# Reading the interface between a nanobody and TonB

The target is the C-terminal domain of TonB from Neisseria meningitidis serogroup C: KGNPLRANGSIPRPAYPTLSMENDEQGTVVLSVLVSPGGHVESVKIVKSSGFSRLDNAARKAAQNGHFQANAWTEFKVPVKFELN

The starting binder is this nanobody: QVQLQESGGGLVQPGGSLRLSCAASGFTFSSYLMSWVRQAPGEGREWVSDILGDGRISFYADSVKGRFTIARDNVKNTLYLLMDSLKSDDTAVYYCARGKSDGYSPRQSYDHWGQGTQVTVSS

Predicted starting complex, target first:
């Protein structure tokens, strides 16, 4: 819309798992974060896996610790990209 | 041709506020994660904040959390950094940077940079 676009949510930077770095695991996780009215995270679903469960779980953990603003049930899509180079 | 042009820097007293702007052109702005990165004299570049392409999710360095707000206007193709409660440690050149795609990365890299705008917090 025409208003200044401030983010509705903020999540902490996901950790790159040490074993994933040692094993050269890379990929993109796409999350669906469902937020209830009042801003509480109800669920975090992986809608596209990176192909590696450690990366997927690191992304999910970061999103679960996010802070969101919502007046209604709201879904946020969050792409998280794990790259080593 | 991708262009990023920062503005809004200046001299401010501790505790003061500034709003930085970055005008973007030459690409589909809303398709890219955008970032602010700063560089203090004699130091390396320090990541400040990211915002996803749709403007709905942001990320902040611990050093600025609660004081700075990143925002974007995808109609005007402009990225913003709203800085409150400024401290001398915030003195730096602030750069607008474009991510390689729309996706937050623990090891974020950028493919285009603006020229920077100087922020000086004088005690």

The nanobody's CDR2 pairs backbone to backbone with TonB between A7 and I11, and its CDR3 does likewise with TonB P79 and K81. Both loops reach TonB R13. Numbering runs sequentially along each chain, with no antibody scheme, and every replacement is in the nanobody.

All structures here, and all gains, losses and ties, are computed rather than measured. Each variant is built from and compared with the parent sequence, the best design up to that point.

## Both loops and the TonB strands

Does R56Y/P106W bring about stronger binding than the starting sequence? No, predicted binding weakens. In the parent, binder R56 pairs with the backbone of TonB N8 and G9 and leans on TonB F76, while binder P106 nestles against TonB P14, Y16 and F82. The variant cannot be placed reliably, so contacts cannot tell us which bulky ring is responsible.

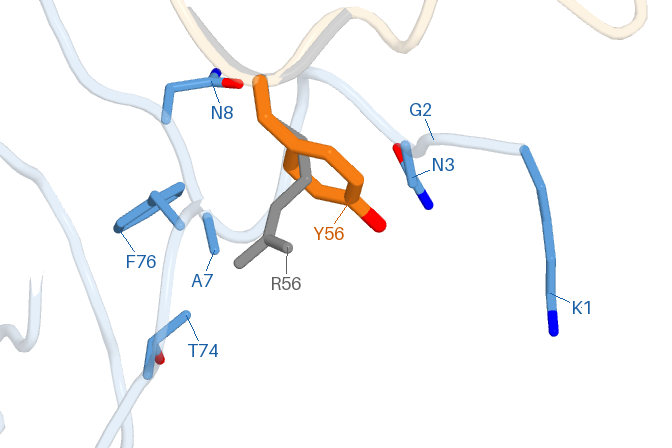
R56Y is shown near TonB A7, N8 and F76, with the old side chain gray, the new one orange and target residues blue. Only one of the repeated predictions is pictured each time, with dashes for its possible hydrogen bonds; the discussion ignores those that don't recur across predictions.

How is the favorability of binding affected by D102L/P106E? It is predicted to be about unchanged, and the parent stays. Binder residue 102 only grazes TonB P79, whether acidic or hydrophobic. The glutamate at 106 trades proline's packing for a place against TonB R13, while binder W47 loses touch with that arginine.

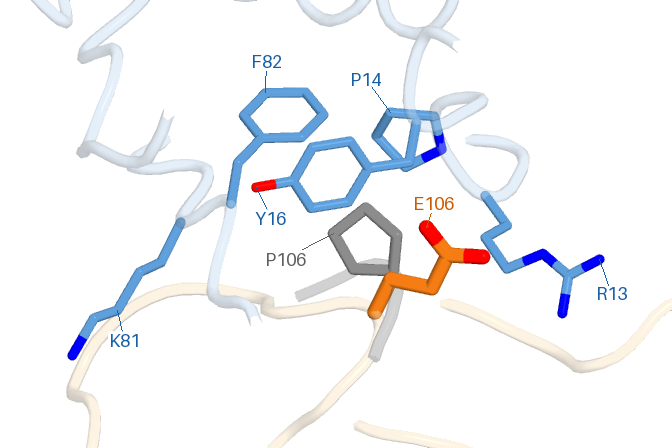
P106E is shown with TonB R13, P14, Y16 and F82.

What would you predict for target engagement after D102N/G103T? Probably much stronger engagement, and this becomes the parent sequence. Binder N102 remains at the fringe of TonB P79, but binder T103 rests against TonB P79, V80 and K81, a stretch that glycine hardly reached. Threonine adds surface and suits an extended backbone, making it the likelier contributor, though neither replacement is tested alone.

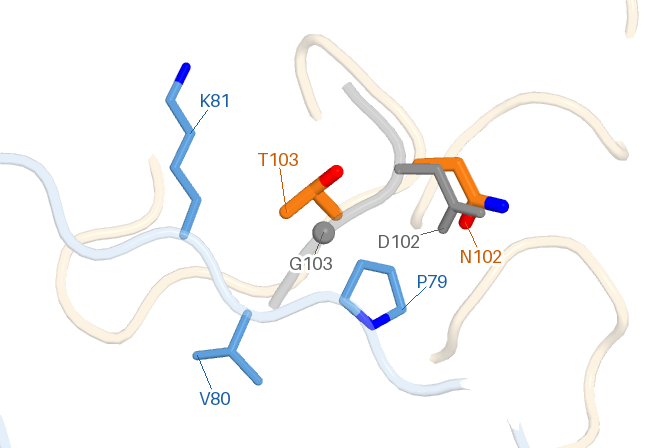
G103T and D102N are shown beside TonB P79, V80 and K81.

In terms of binding, is I57F/T103I an improvement or a regression? A large predicted regression. In the parent, binder I57 sits in a mostly hydrophobic patch formed by TonB G9, I11, F68, F76 and V78, and binder T103 lies along TonB P79 to K81. Either larger side chain might crowd its site, but no trustworthy structure emerges to show it.

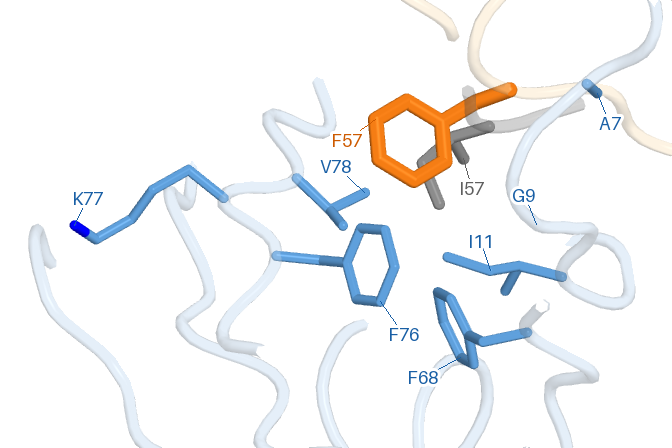
I57F is shown among TonB I11, F68, F76 and V78.

## CDR3 beside TonB R13

Does P106E by itself give stronger binding than the parent sequence? Yes, slightly stronger binding is predicted, and the replacement is carried forward. The proline lay against TonB P14 and F82, whereas glutamate forms a salt bridge with TonB R13. Binder S105 and R107 also pick up contacts with TonB E83. Charge pairing plausibly repays a little more than the lost packing costs.

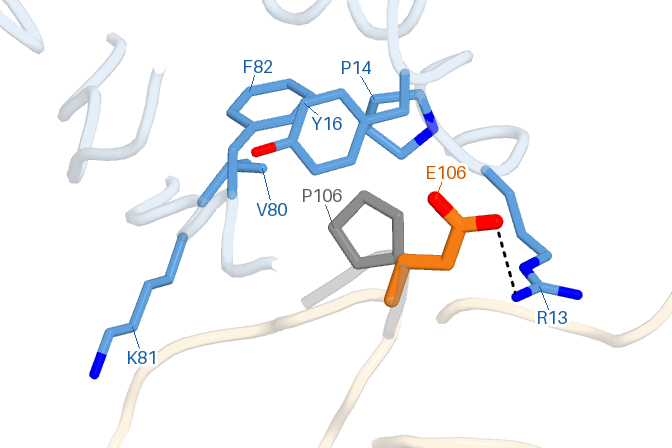
P106E is shown with TonB R13, P14, K81 and F82.

What does Y104F do to the favorability of binding? It goes down in the prediction. Phenylalanine keeps the backbone pairing with TonB P79 and K81 and the contact with TonB P14, but lacks the hydroxyl that hydrogen bonds to TonB R13. This suggests that a large ring here is less welcome without a polar group for the arginine.

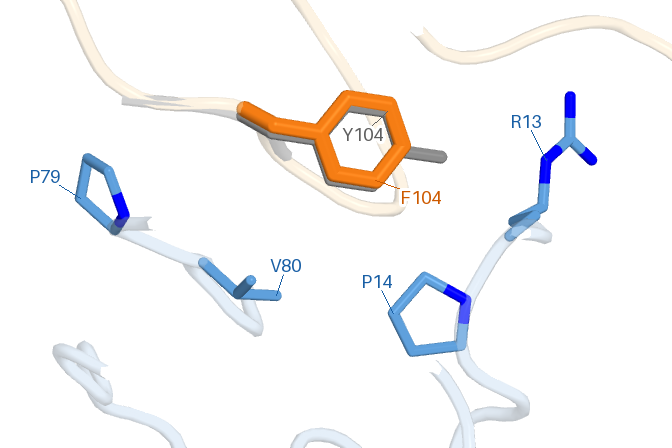
Y104F is shown with TonB R13, P14, P79 and V80.

## CDR2 and the patch around TonB I11

What consequence would you expect from I57F alone? Probably far weaker engagement. Isoleucine's seat among TonB I11, F68, F76 and V78 gives way to no dependable binding arrangement. This replacement is therefore enough for a large predicted loss without T103I, perhaps because a rigid ring does not fit the patch.

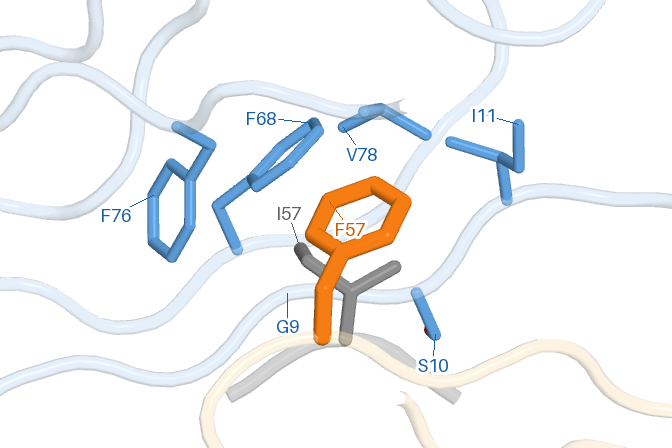
I57F is shown with TonB G9, I11, F68, F76 and V78.

Is F59L a step forward or back for binding? A long step back, as modelled. Leucine still touches TonB I11, as phenylalanine did, and also reaches TonB R13. However, binder I57 loses TonB I11 and V78, so the ring at 59 may help hold the neighboring hydrophobic cluster together.

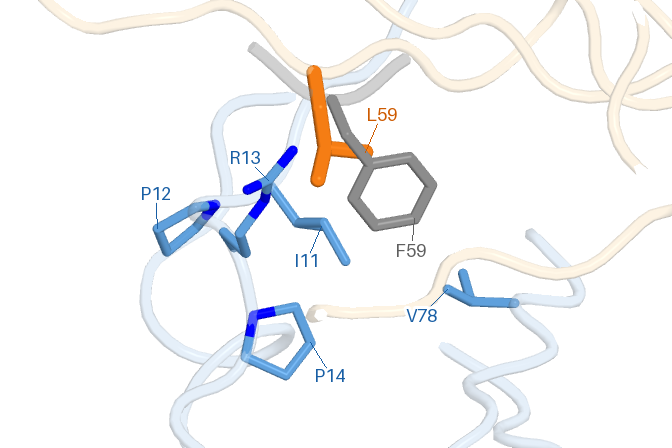
F59L is shown near TonB I11, R13 and V78.

Does I57L strengthen binding? No, predicted binding weakens sharply. Leucine keeps TonB G9, F68, F76 and V78 but loses TonB I11, and binder S58 gives up its side-chain hydrogen bond to TonB G9. Leucine and isoleucine are equal in size, so the patch seems sensitive to where the side chain branches.

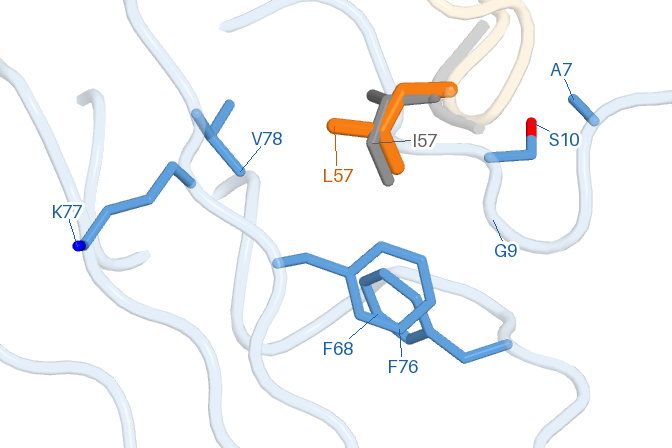
I57L is shown among TonB G9, F68, F76 and V78.

## Along the paired strands

How does G55Y/S105A affect the favorability of binding? It is computed to fall. Glycine 55 hovered near TonB R6 to N8, whereas the tyrosine lies against TonB K77 and P79. Alanine cannot make serine's hydrogen bonds to TonB E83 and the TonB K81 backbone. Either the shifted contacts or the missing hydroxyl could account for the loss.

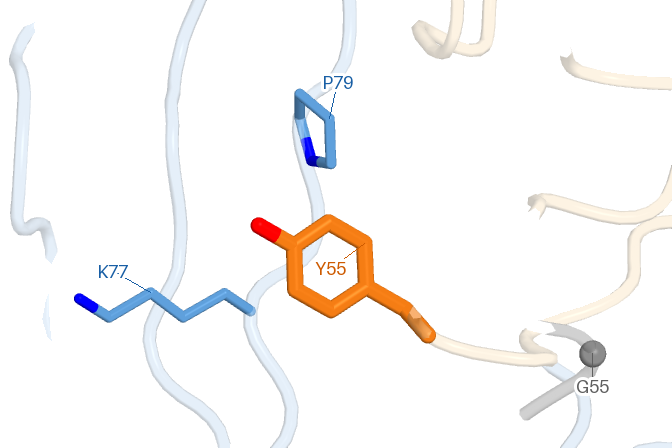
G55Y is shown near TonB K77 and P79, with the old binder laid onto the new pose.

What would you predict for engagement with S58T/Y104V? Probably stronger engagement, and both replacements join the parent sequence. Threonine keeps serine's hydrogen bonds to TonB G9 and I11 and adds contact with TonB A7. Valine preserves the backbone pairing with TonB P79 and K81, exchanging tyrosine's contacts with TonB R13 and P14 for one with TonB V80.

TonB R13 meanwhile gains a salt bridge with binder D50 and contacts with binder F59 and S105, which may make up for the lost hydroxyl. Both new residues are beta-branched, a shape that favors strands, but their contributions cannot be separated.

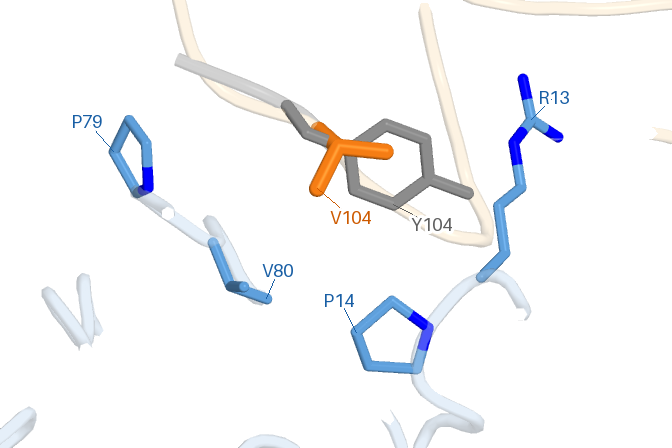
Y104V is shown with TonB R13, P14, P79 and V80.

For binding, is L52F an improvement or a regression? A predicted regression. Both side chains lie against TonB V78 and P79, so the local contacts do not explain it. Binder I57 loses TonB I11, hinting that the larger ring nudges CDR2 out of position.

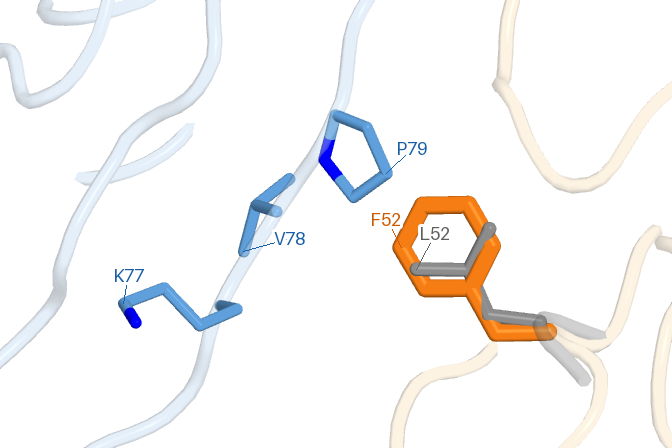
L52F is shown beside TonB K77, V78 and P79.

Does T58N bring about stronger binding? No, predicted binding roughly matches the parent, which keeps its threonine. Asparagine retains the backbone pairing with TonB G9 and I11, while its side chain swaps TonB A7 and G9 for packing and a hydrogen bond with TonB S10. The exchange appears about even, so beta-branching seems optional here.

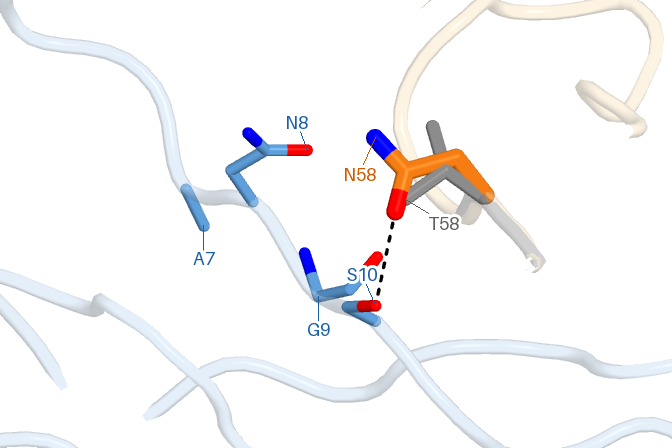
T58N is shown along TonB A7, N8, G9 and S10.

## Polar contacts and their neighbors

How is the favorability of binding affected by D50Y/E106Y? It drops steeply in the prediction. Binder Y50 scarcely reaches TonB R13, where aspartate made a salt bridge. Binder E106, which in this parent touches TonB A15 and hydrogen bonds with TonB R13 and Y16, becomes a tyrosine resting against TonB Y16. Removing two negative charges near an arginine is a plausible cause, though the share of each is unknown.

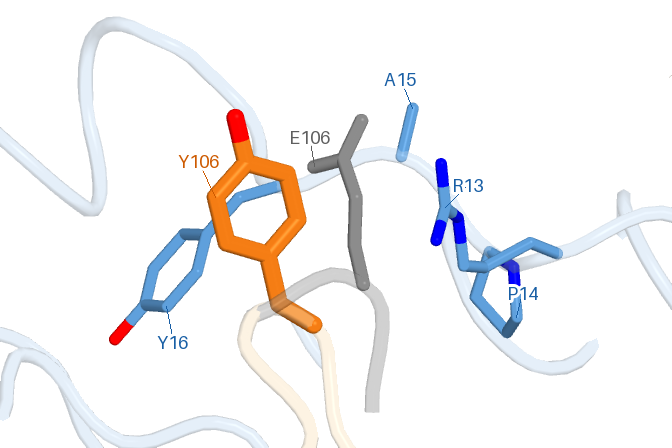
E106Y is shown with TonB R13, P14, A15 and Y16.

What should D50Q/S109N mean for target engagement? Probably weaker engagement. Glutamine replaces the salt bridge to TonB R13 with a neutral partner's hydrogen bond. Asparagine gains a hydrogen bond to TonB E83, which serine only brushed. One reading is that this peripheral bond cannot offset the missing charge, although the two effects are not isolated.

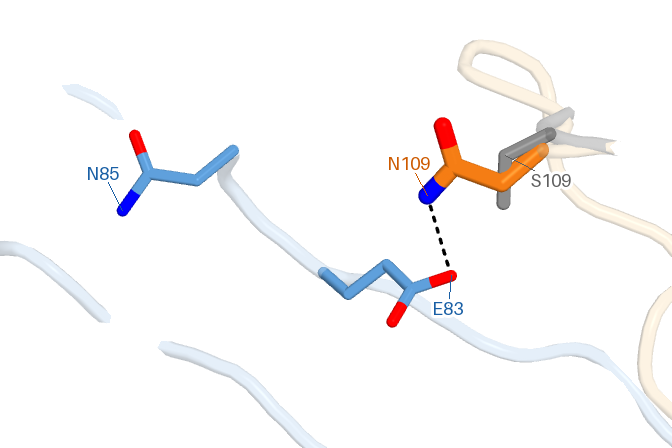
S109N is shown near TonB E83 and N85.

Is R56S better or worse for binding than the parent sequence? Worse, by prediction. Serine preserves the backbone pairing with TonB N8 and G9 and still touches TonB F76, but arginine's additional hydrogen bond to TonB N8 disappears. The longer side chain's reach may be what counts.

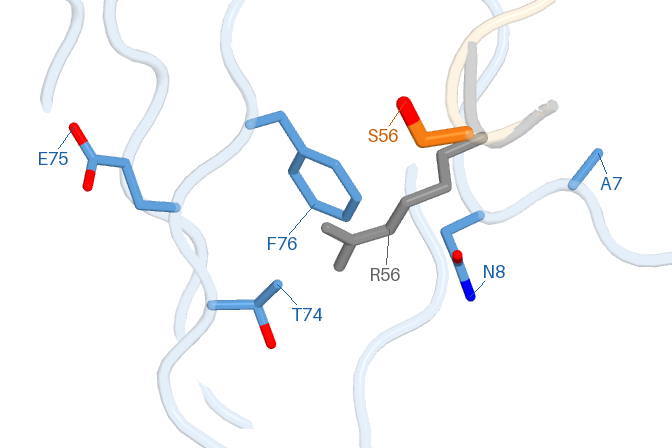
R56S is shown with TonB A7, N8 and F76.

Does R56N/I57N lead to stronger binding? No, predicted binding is far weaker, and the complex is too uncertain for its contacts to be read. The parent's arginine bonds to TonB N8, and its isoleucine rests among TonB I11, F68 and F76. A polar amide in that hydrophobic patch is likely costly, though shortening residue 56 may also contribute.

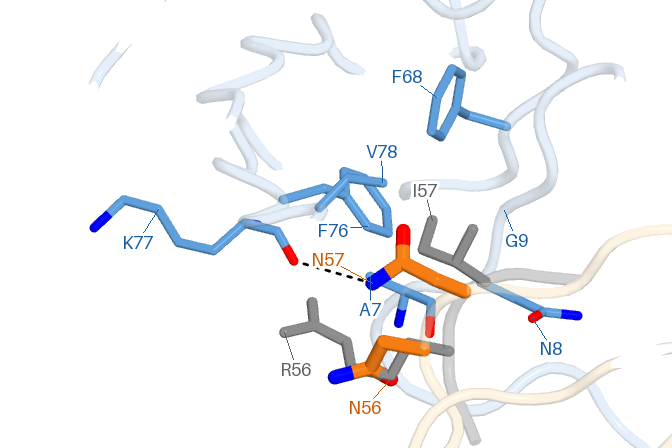
R56N and I57N are shown with TonB N8, G9, F68 and F76.

## What TonB asks of a binder

The best design carries S58T/D102N/G103T/Y104V/P106E and is predicted to bind far better than the start, with a confidently modelled interface: QVQLQESGGGLVQPGGSLRLSCAASGFTFSSYLMSWVRQAPGEGREWVSDILGDGRITFYADSVKGRFTIARDNVKNTLYLLMDSLKSDDTAVYYCARGKSNTVSERQSYDHWGQGTQVTVSS

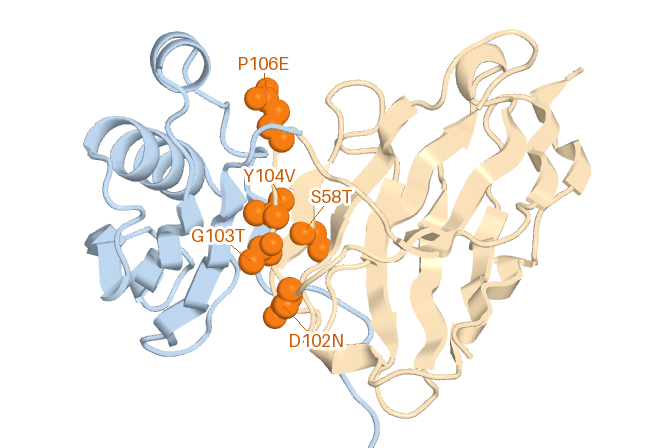
The whole final complex is shown with TonB pale blue, the nanobody pale orange and the side chains that differ from the start as orange spheres.

The predictions favor a binder that pairs its backbone with two stretches of TonB, N8 to I11 and P79 to K81. In CDR2, they favor arginine at 56, isoleucine at 57, a small polar residue such as threonine or asparagine at 58, phenylalanine at 59 and leucine at 52. In CDR3, they favor compact, beta-branched T103 and V104, each introduced alongside another replacement, followed by the hydrogen-bonding S105. Near TonB R13 they favor acidic side chains, with binder D50 supplying the final salt bridge and binder E106 offering a slight gain.

The clearest things to avoid are reshaping binder I57 and trading the ring of binder F59 for leucine, since even these hydrophobic replacements bring large predicted losses. The predictions also disfavor phenylalanine at 52 or 104, serine at 56, and the paired replacements that remove the charge at 50.